Student: The target is the bacterial Holliday junction branch migration complex subunit RuvA.

Target sequence: MIAHLRGELVTAGADWVVIDVAGVGYRCLVPASTRSRLPAQGAAVQLYTYLQVREDALTLYGFLTQAEYDLFELLLRVDGVGPKVALAVLSTTDPAAFRRAVAFEDLDAICRVPGIGRKTAQRLVLELKDKIGAVPAGGGGVPDGLPVAVAPAGDAWAEASEALIALGYSRGEAAAALARVRAEAGEAPSVETLVRLALKQLYRG

Starting minibinder: GHGKREEEEEREKLIKRIIILEKVAEQLIKEYFASKNKGEDDEERKFLRRVIKRIQEEIEKLKDKLKRS

Tutor: Every structure and change in binding discussed here is a prediction, not a measurement.

Student: The first trial is R11H+R54H+L66F. What do those binder residues touch, and what happens?

Tutor: Only Arg54, on helix 2, has a steady partner: it rests on target Leu167 and hydrogen-bonds to its backbone. The trial is predicted to be neutral, so the starting design remains the running best. His54 keeps both interactions, which may explain the tolerance, and adds a hydrogen bond to target Tyr203.

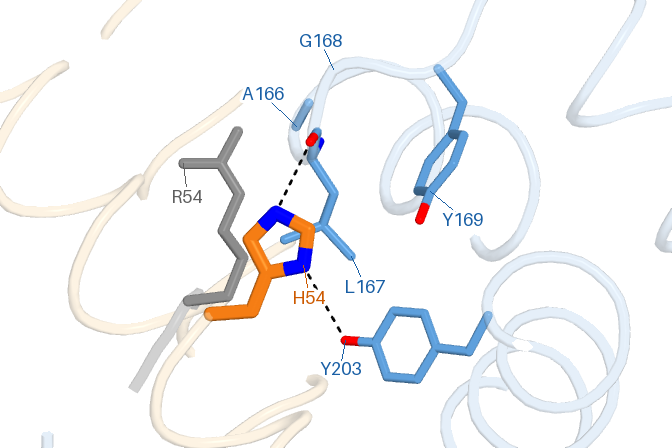
R54H, with the old side chain gray, the new one orange and target residues, including Leu167 and Tyr203, blue. Only one of the repeated predictions is pictured each time, with dashes for its possible hydrogen bonds; the text counts only contacts that most of the models share.

Student: What about A25V+K53D?

Tutor: Ala25 on helix 1 touches target Met1, while Lys53 on helix 2 meets target Val53 and forms a salt bridge with target Glu55. The pair is predicted to be strongly deleterious. No reliable binding arrangement emerges, so explanations are tentative: aspartate may repel that glutamate, and valine may crowd a space suited to alanine.

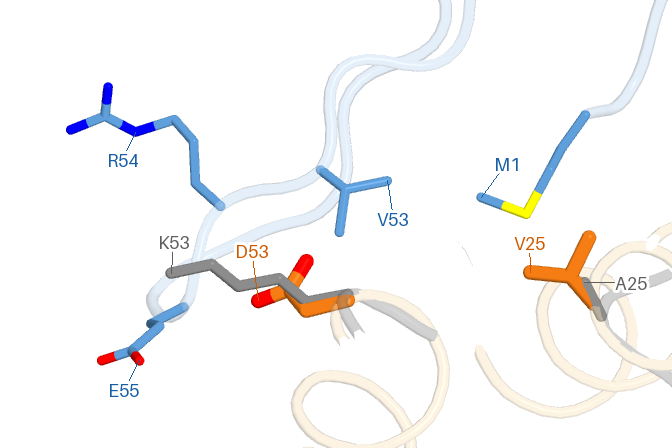
A25V+K53D laid onto the earlier pose, near target Met1, Val53 and Glu55.

Student: And R17Q+K53R?

Tutor: Arg17 on helix 1 lies against target Ala166, and Lys53 has the partners just described. These swaps are predicted to be neutral and are set aside. Both new residues keep those contacts, with arginine preserving the positive charge facing target Glu55.

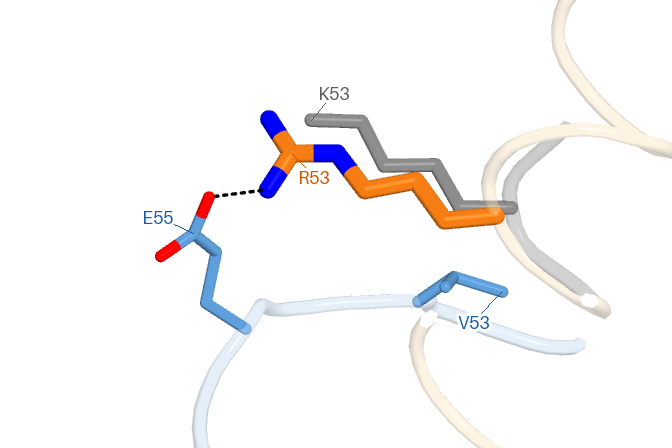
K53R beside target Val53 and Glu55.

Student: How does E22M+E44Q fare?

Tutor: Glu22 on helix 1 has no stable contact, and Glu44 on helix 2 pairs with target Lys200. The effect is predicted to be neutral, leaving the running best unchanged. Met22 only grazes target Met1, and Gln44 loses the salt bridge, suggesting that it contributes little.

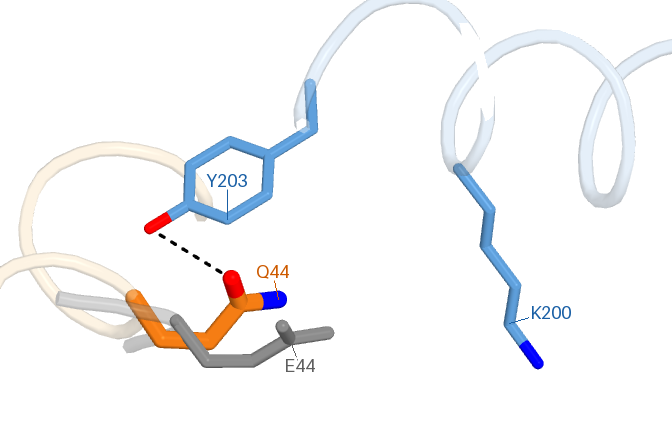
E44Q near target Lys200 and Tyr203.

Student: What comes of E12V+K16R?

Tutor: Neither helix 1 residue holds a steady contact beforehand. The pair is predicted to be beneficial and joins the running best. Val12 still has no partner, but Arg16 forms a salt bridge with target Glu159, and binder Lys23 gains one with target Glu192. Arginine's reach toward an acidic surface is a plausible cause, though the swaps are not separated.

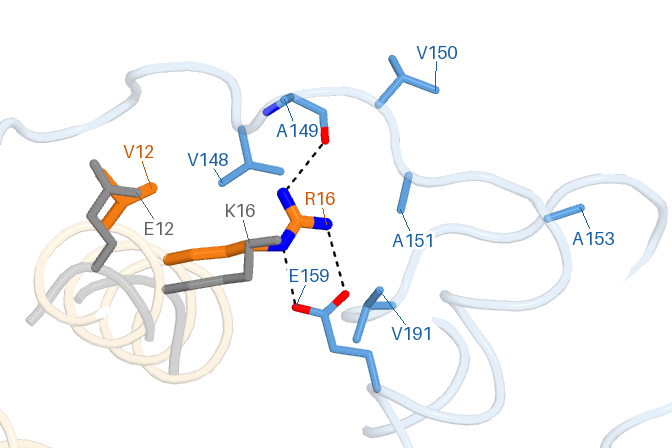
E12V+K16R with target Val150, Ala151 and Glu159.

Student: What about A25L+Q56V+E58Q?

Tutor: Ala25 touches target Met1. On helix 2, Gln56 meets target Met1 and Val53, and Glu58 meets target Ala166. Together the swaps are predicted to be deleterious and are dropped. Leu25 and Val56 still reach target Met1, and Gln58 bonds to the backbone of target Ala166. However, position 56 loses target Val53 and binder Ile29 loses target Met1, so disturbed packing there may be responsible.

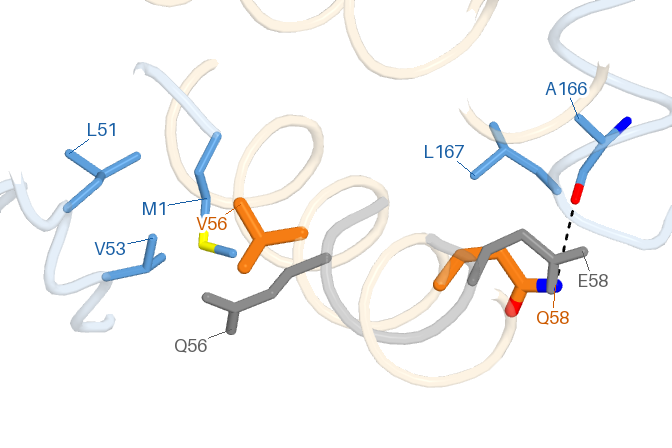
Q56V+E58Q near target Met1, Val53, Ala166 and Leu167.

Student: And I15A+K63M?

Tutor: In the running best, neither Ile15 on helix 1 nor Lys63 on helix 2 has a consistent partner. This trial is predicted to be neutral and is not kept. Ala15 reaches target Leu146 and Met63 reaches target Pro143, so extra contacts need not improve a design.

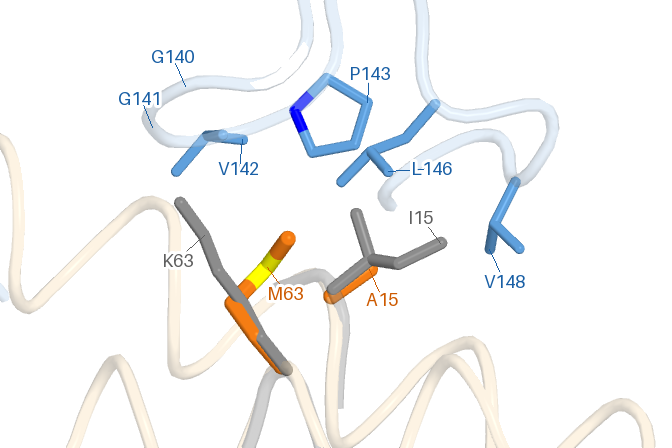
I15A+K63M near target Pro143 and Leu146.

Student: What happens with F33M+E40R?

Tutor: Phe33 on helix 1 nestles against target Tyr26 and Leu60, and Glu40 in the binder's loop touches target Ala57. The change is predicted to be deleterious and is discarded. Met33 keeps both neighbours, but Arg40 has none, and binder Tyr32 loses its hydrogen bond to the backbone of target Leu58. A rigid ring may brace this patch better than flexible methionine, although the loop swap could also matter.

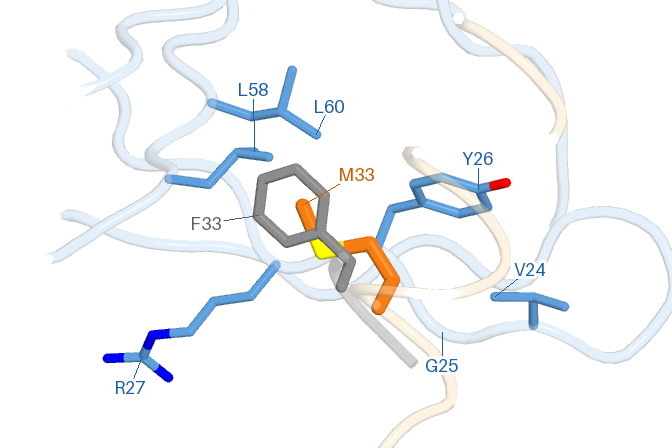
F33M beside target Tyr26, Leu58 and Leu60.

Student: How about I20T+E44L?

Tutor: Ile20 on helix 1 touches target Glu159, Val191 and Glu192. Glu44 pairs with target Lys200 and meets target Tyr203 through packing and a backbone hydrogen bond. The swaps are predicted to be beneficial, and both carry forward. Thr20 retains target Val191, Leu44 retains target Tyr203, and binder Arg17 gains a salt bridge with target Glu159. Small, polar threonine may suit the acidic surroundings, while leucine may suit the aromatic neighbour.

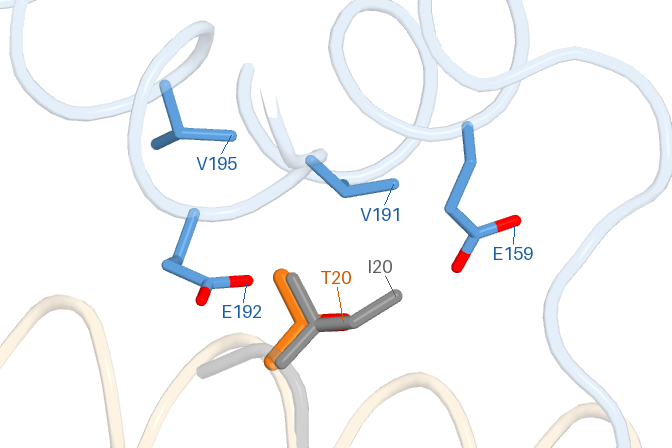
I20T among target Glu159, Val191 and Glu192.

Student: What does R54K+E58Q do?

Tutor: Arg54 now hydrogen-bonds to the backbones of target Ala166 and Leu167, and Glu58 rests on that alanine. This pair is predicted to be deleterious, so the running best stands. Gln58 keeps its contact, but Lys54 merely brushes the leucine. Positive charge alone apparently cannot replace arginine's array of hydrogen-bond donors.

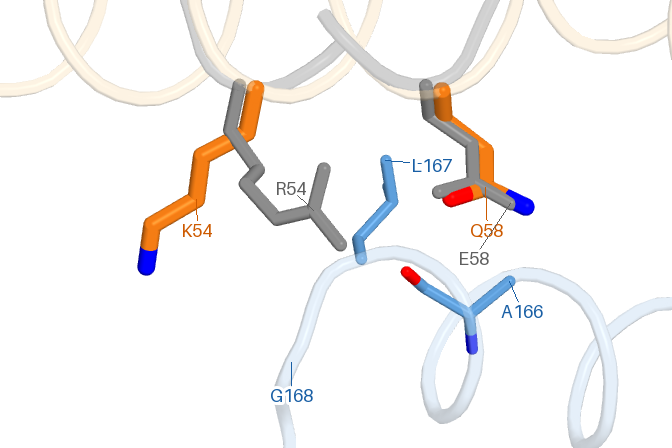
R54K+E58Q beside target Ala166, Leu167 and Gly168.

Student: And I29E+I55V?

Tutor: Ile29 on helix 1 sits against target Ile2 and Leu51, and Ile55 on helix 2 against target Leu167. The combination is predicted to be strongly deleterious. The binder shifts, with Glu29 pairing with target Arg100 while Val55 keeps its partner. The cost of burying a charge in a hydrophobic patch probably drives the move.

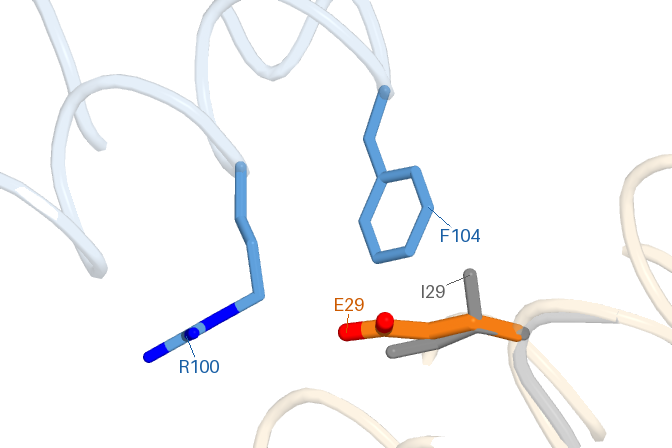
I29E near target Arg100 and Phe104, with the old binder laid onto the new pose.

Student: What about R16K+R54Q?

Tutor: In the running best, Arg16 lies along target Pro152 and Ala153 and bonds to the backbone of target Ala151. Arg54 grips the backbone at target Ala166 and Leu167. Replacing both is predicted to be strongly deleterious. Lys16 and Gln54 make only glancing contacts, and binder Arg17 loses its salt bridge. Both arginines look like backbone anchors, though their shares of the loss are unknown.

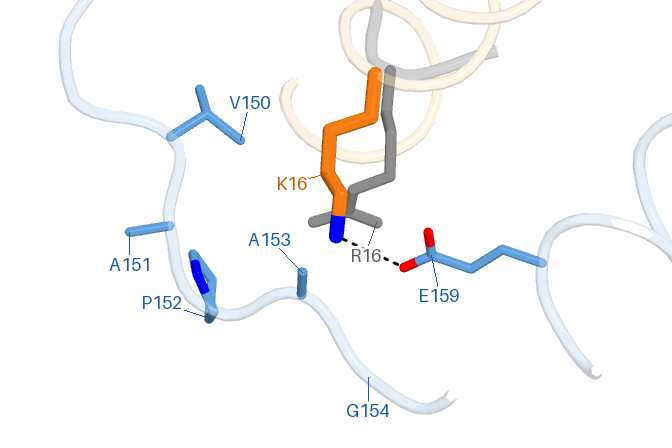
R16K near target Ala151, Pro152, Ala153 and Glu159.

Student: How does I15E+K53Q turn out?

Tutor: Ile15 now touches target Leu146 and Val150, and Lys53 touches target Val53. The trial is predicted to be deleterious and is dropped. Gln53 holds its contact, but Glu15 has none, and binder Arg16 trades its hold on the target loop for target Glu159. A carboxylate may be unwelcome beside that nonpolar loop, though losing the charge at binder position 53 could contribute.

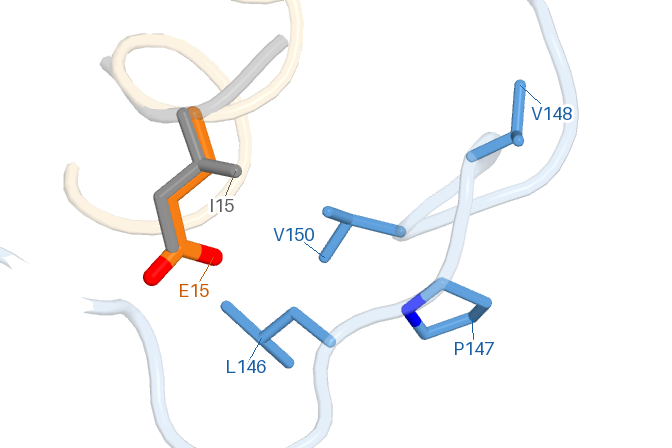
I15E beside target Leu146, Pro147 and Val150.

Student: And L21F+E22K+K30H?

Tutor: All lie on helix 1. Leu21 meets target Leu167, Glu22 skims target Gly141, and Lys30 meets target Val24. The trio is predicted to be beneficial and enters the running best. Phe21 spans target Ala163 and Leu167, Lys22 forms a salt bridge with target Asp144, and His30 adds packing and a hydrogen bond with target Tyr26. Fuller packing and complementary charge could each help, but no swap can be singled out.

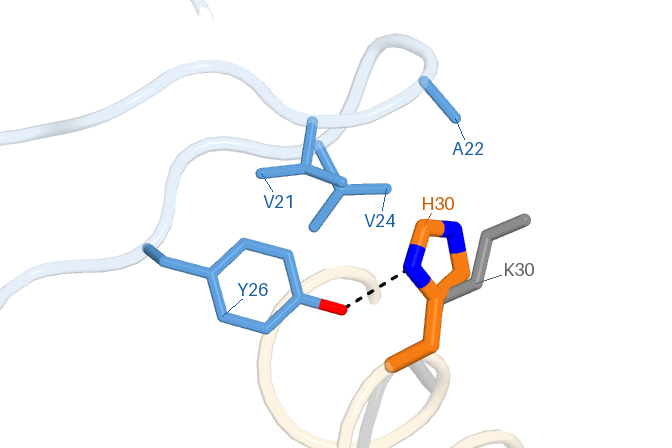
K30H beside target Val24 and Tyr26.

Student: What comes of I52T+I55M+K67R?

Tutor: On helix 2, Ile52 lightly touches target Met1, Leu51, Val53 and Leu58, Ile55 rests on target Leu167, and Lys67 has no partner. The set is predicted to be neutral and is left behind. Thr52 meets target Met1 and Met55 keeps target Leu167, suggesting some latitude in shape here.

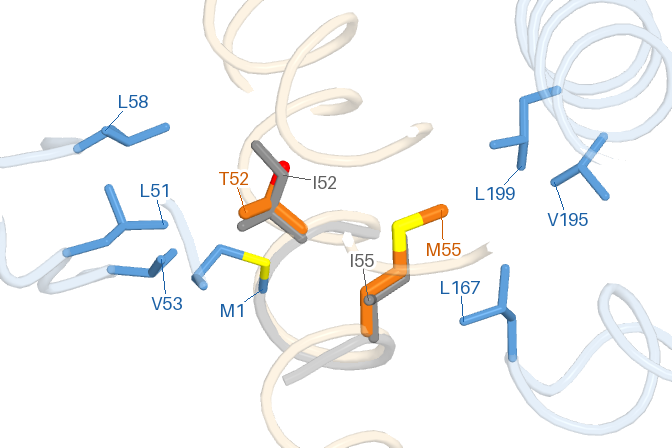
I52T+I55M near target Met1, Val53 and Leu167.

Student: How about A34K+I55M+Q56V?

Tutor: Ala34 on helix 1 touches target Val24, Ile55 touches target Leu167, and Gln56 touches target Met1. These swaps are predicted to be deleterious and are not kept. All three contacts survive, while distant binder Arg16 and Ile18 lose contacts with the target loop, so local packing offers no clear explanation. Since I55M appears in a neutral trial, suspicion falls on the other two.

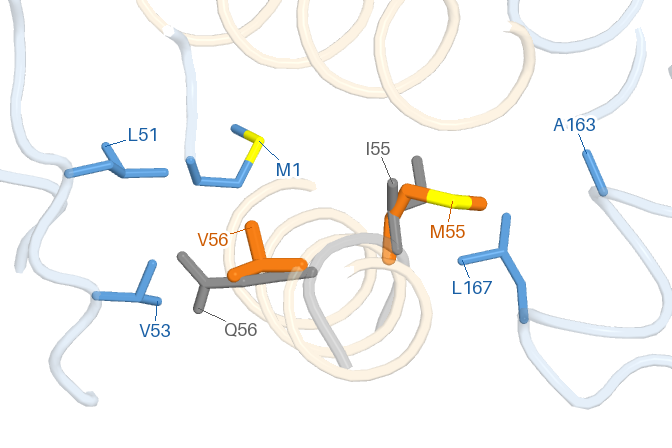
I55M+Q56V near target Met1, Ala163 and Leu167.

Student: And I15Q+Q27M?

Tutor: On helix 1, Ile15 currently meets target Pro147, and Gln27 meets target Arg196. The result is predicted to be neutral, so neither swap stays. Both contacts persist, and Met27 also reaches target Glu192, with no evident gain.

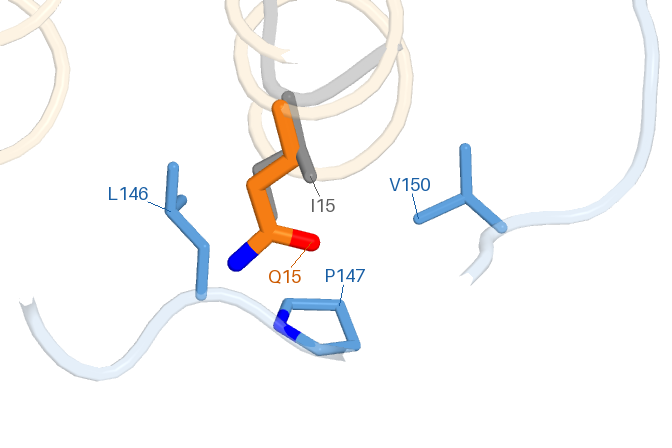
I15Q beside target Leu146, Pro147 and Val150.

Student: What about I15Q+K67R?

Tutor: Ile15 again starts on target Pro147, and Lys67 is unengaged. This too is predicted to be neutral and is not adopted. Gln15 touches target Leu146 and Pro147, while Arg67 stays free. Binder position 15 seems to accept several uncharged side chains.

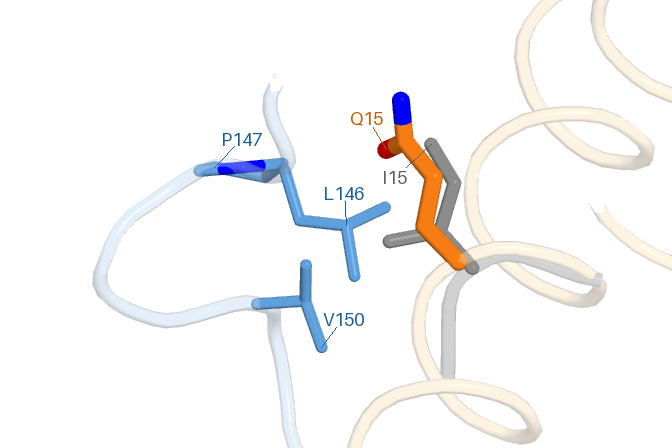
I15Q with target Leu146, Pro147 and Val150.

Student: Which design is best overall?

Tutor: The one carrying E12V+K16R+I20T+L21F+E22K+K30H+E44L. Relative to the start, that combination is predicted to be strongly beneficial, and its interface is modelled with confidence.

Final sequence: GHGKREEEEERVKLIRRIITFKKVAEQLIHEYFASKNKGEDDELRKFLRRVIKRIQEEIEKLKDKLKRS

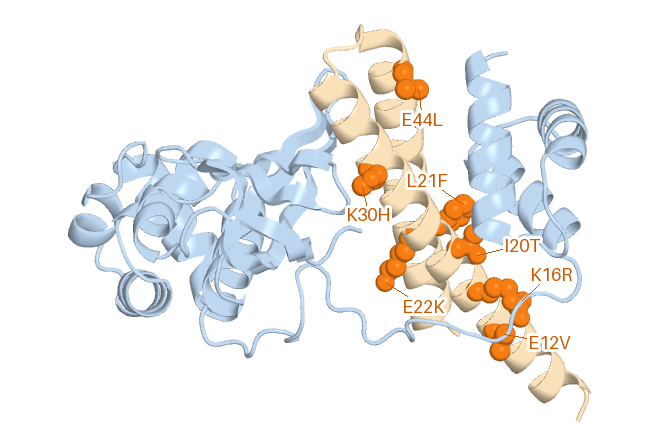
The final complex, with the target pale blue, the binder pale orange and side chains that differ from the start as orange spheres.

Student: So what does this target want from a binder?

Tutor: The swaps come in groups, so individual preferences are inferences. The predictions favor hydrophobic packing: binder Ile29 on target Ile2 and Leu51, binder Phe33 on target Tyr26 and Leu60, and binder Phe21 and Ile55 on target Leu167. They also favor hydrogen bonds to the target's backbone from binder Arg16 and Arg54, although histidine appears tolerable at 54.

Around these, they favor binder Arg17, Lys22 and Lys23 facing target Glu159, Asp144 and Glu192, respectively. The favored binder also has a small polar residue at 20, histidine at 30 and leucine at 44.

Within the binder, the predictions argue against negative charge at 15, 29 or 53, extra bulk at 25, and lysine or glutamine at 54. F33M, A34K, Q56V and E58Q also merit caution, since they appear only in trials predicted to be deleterious.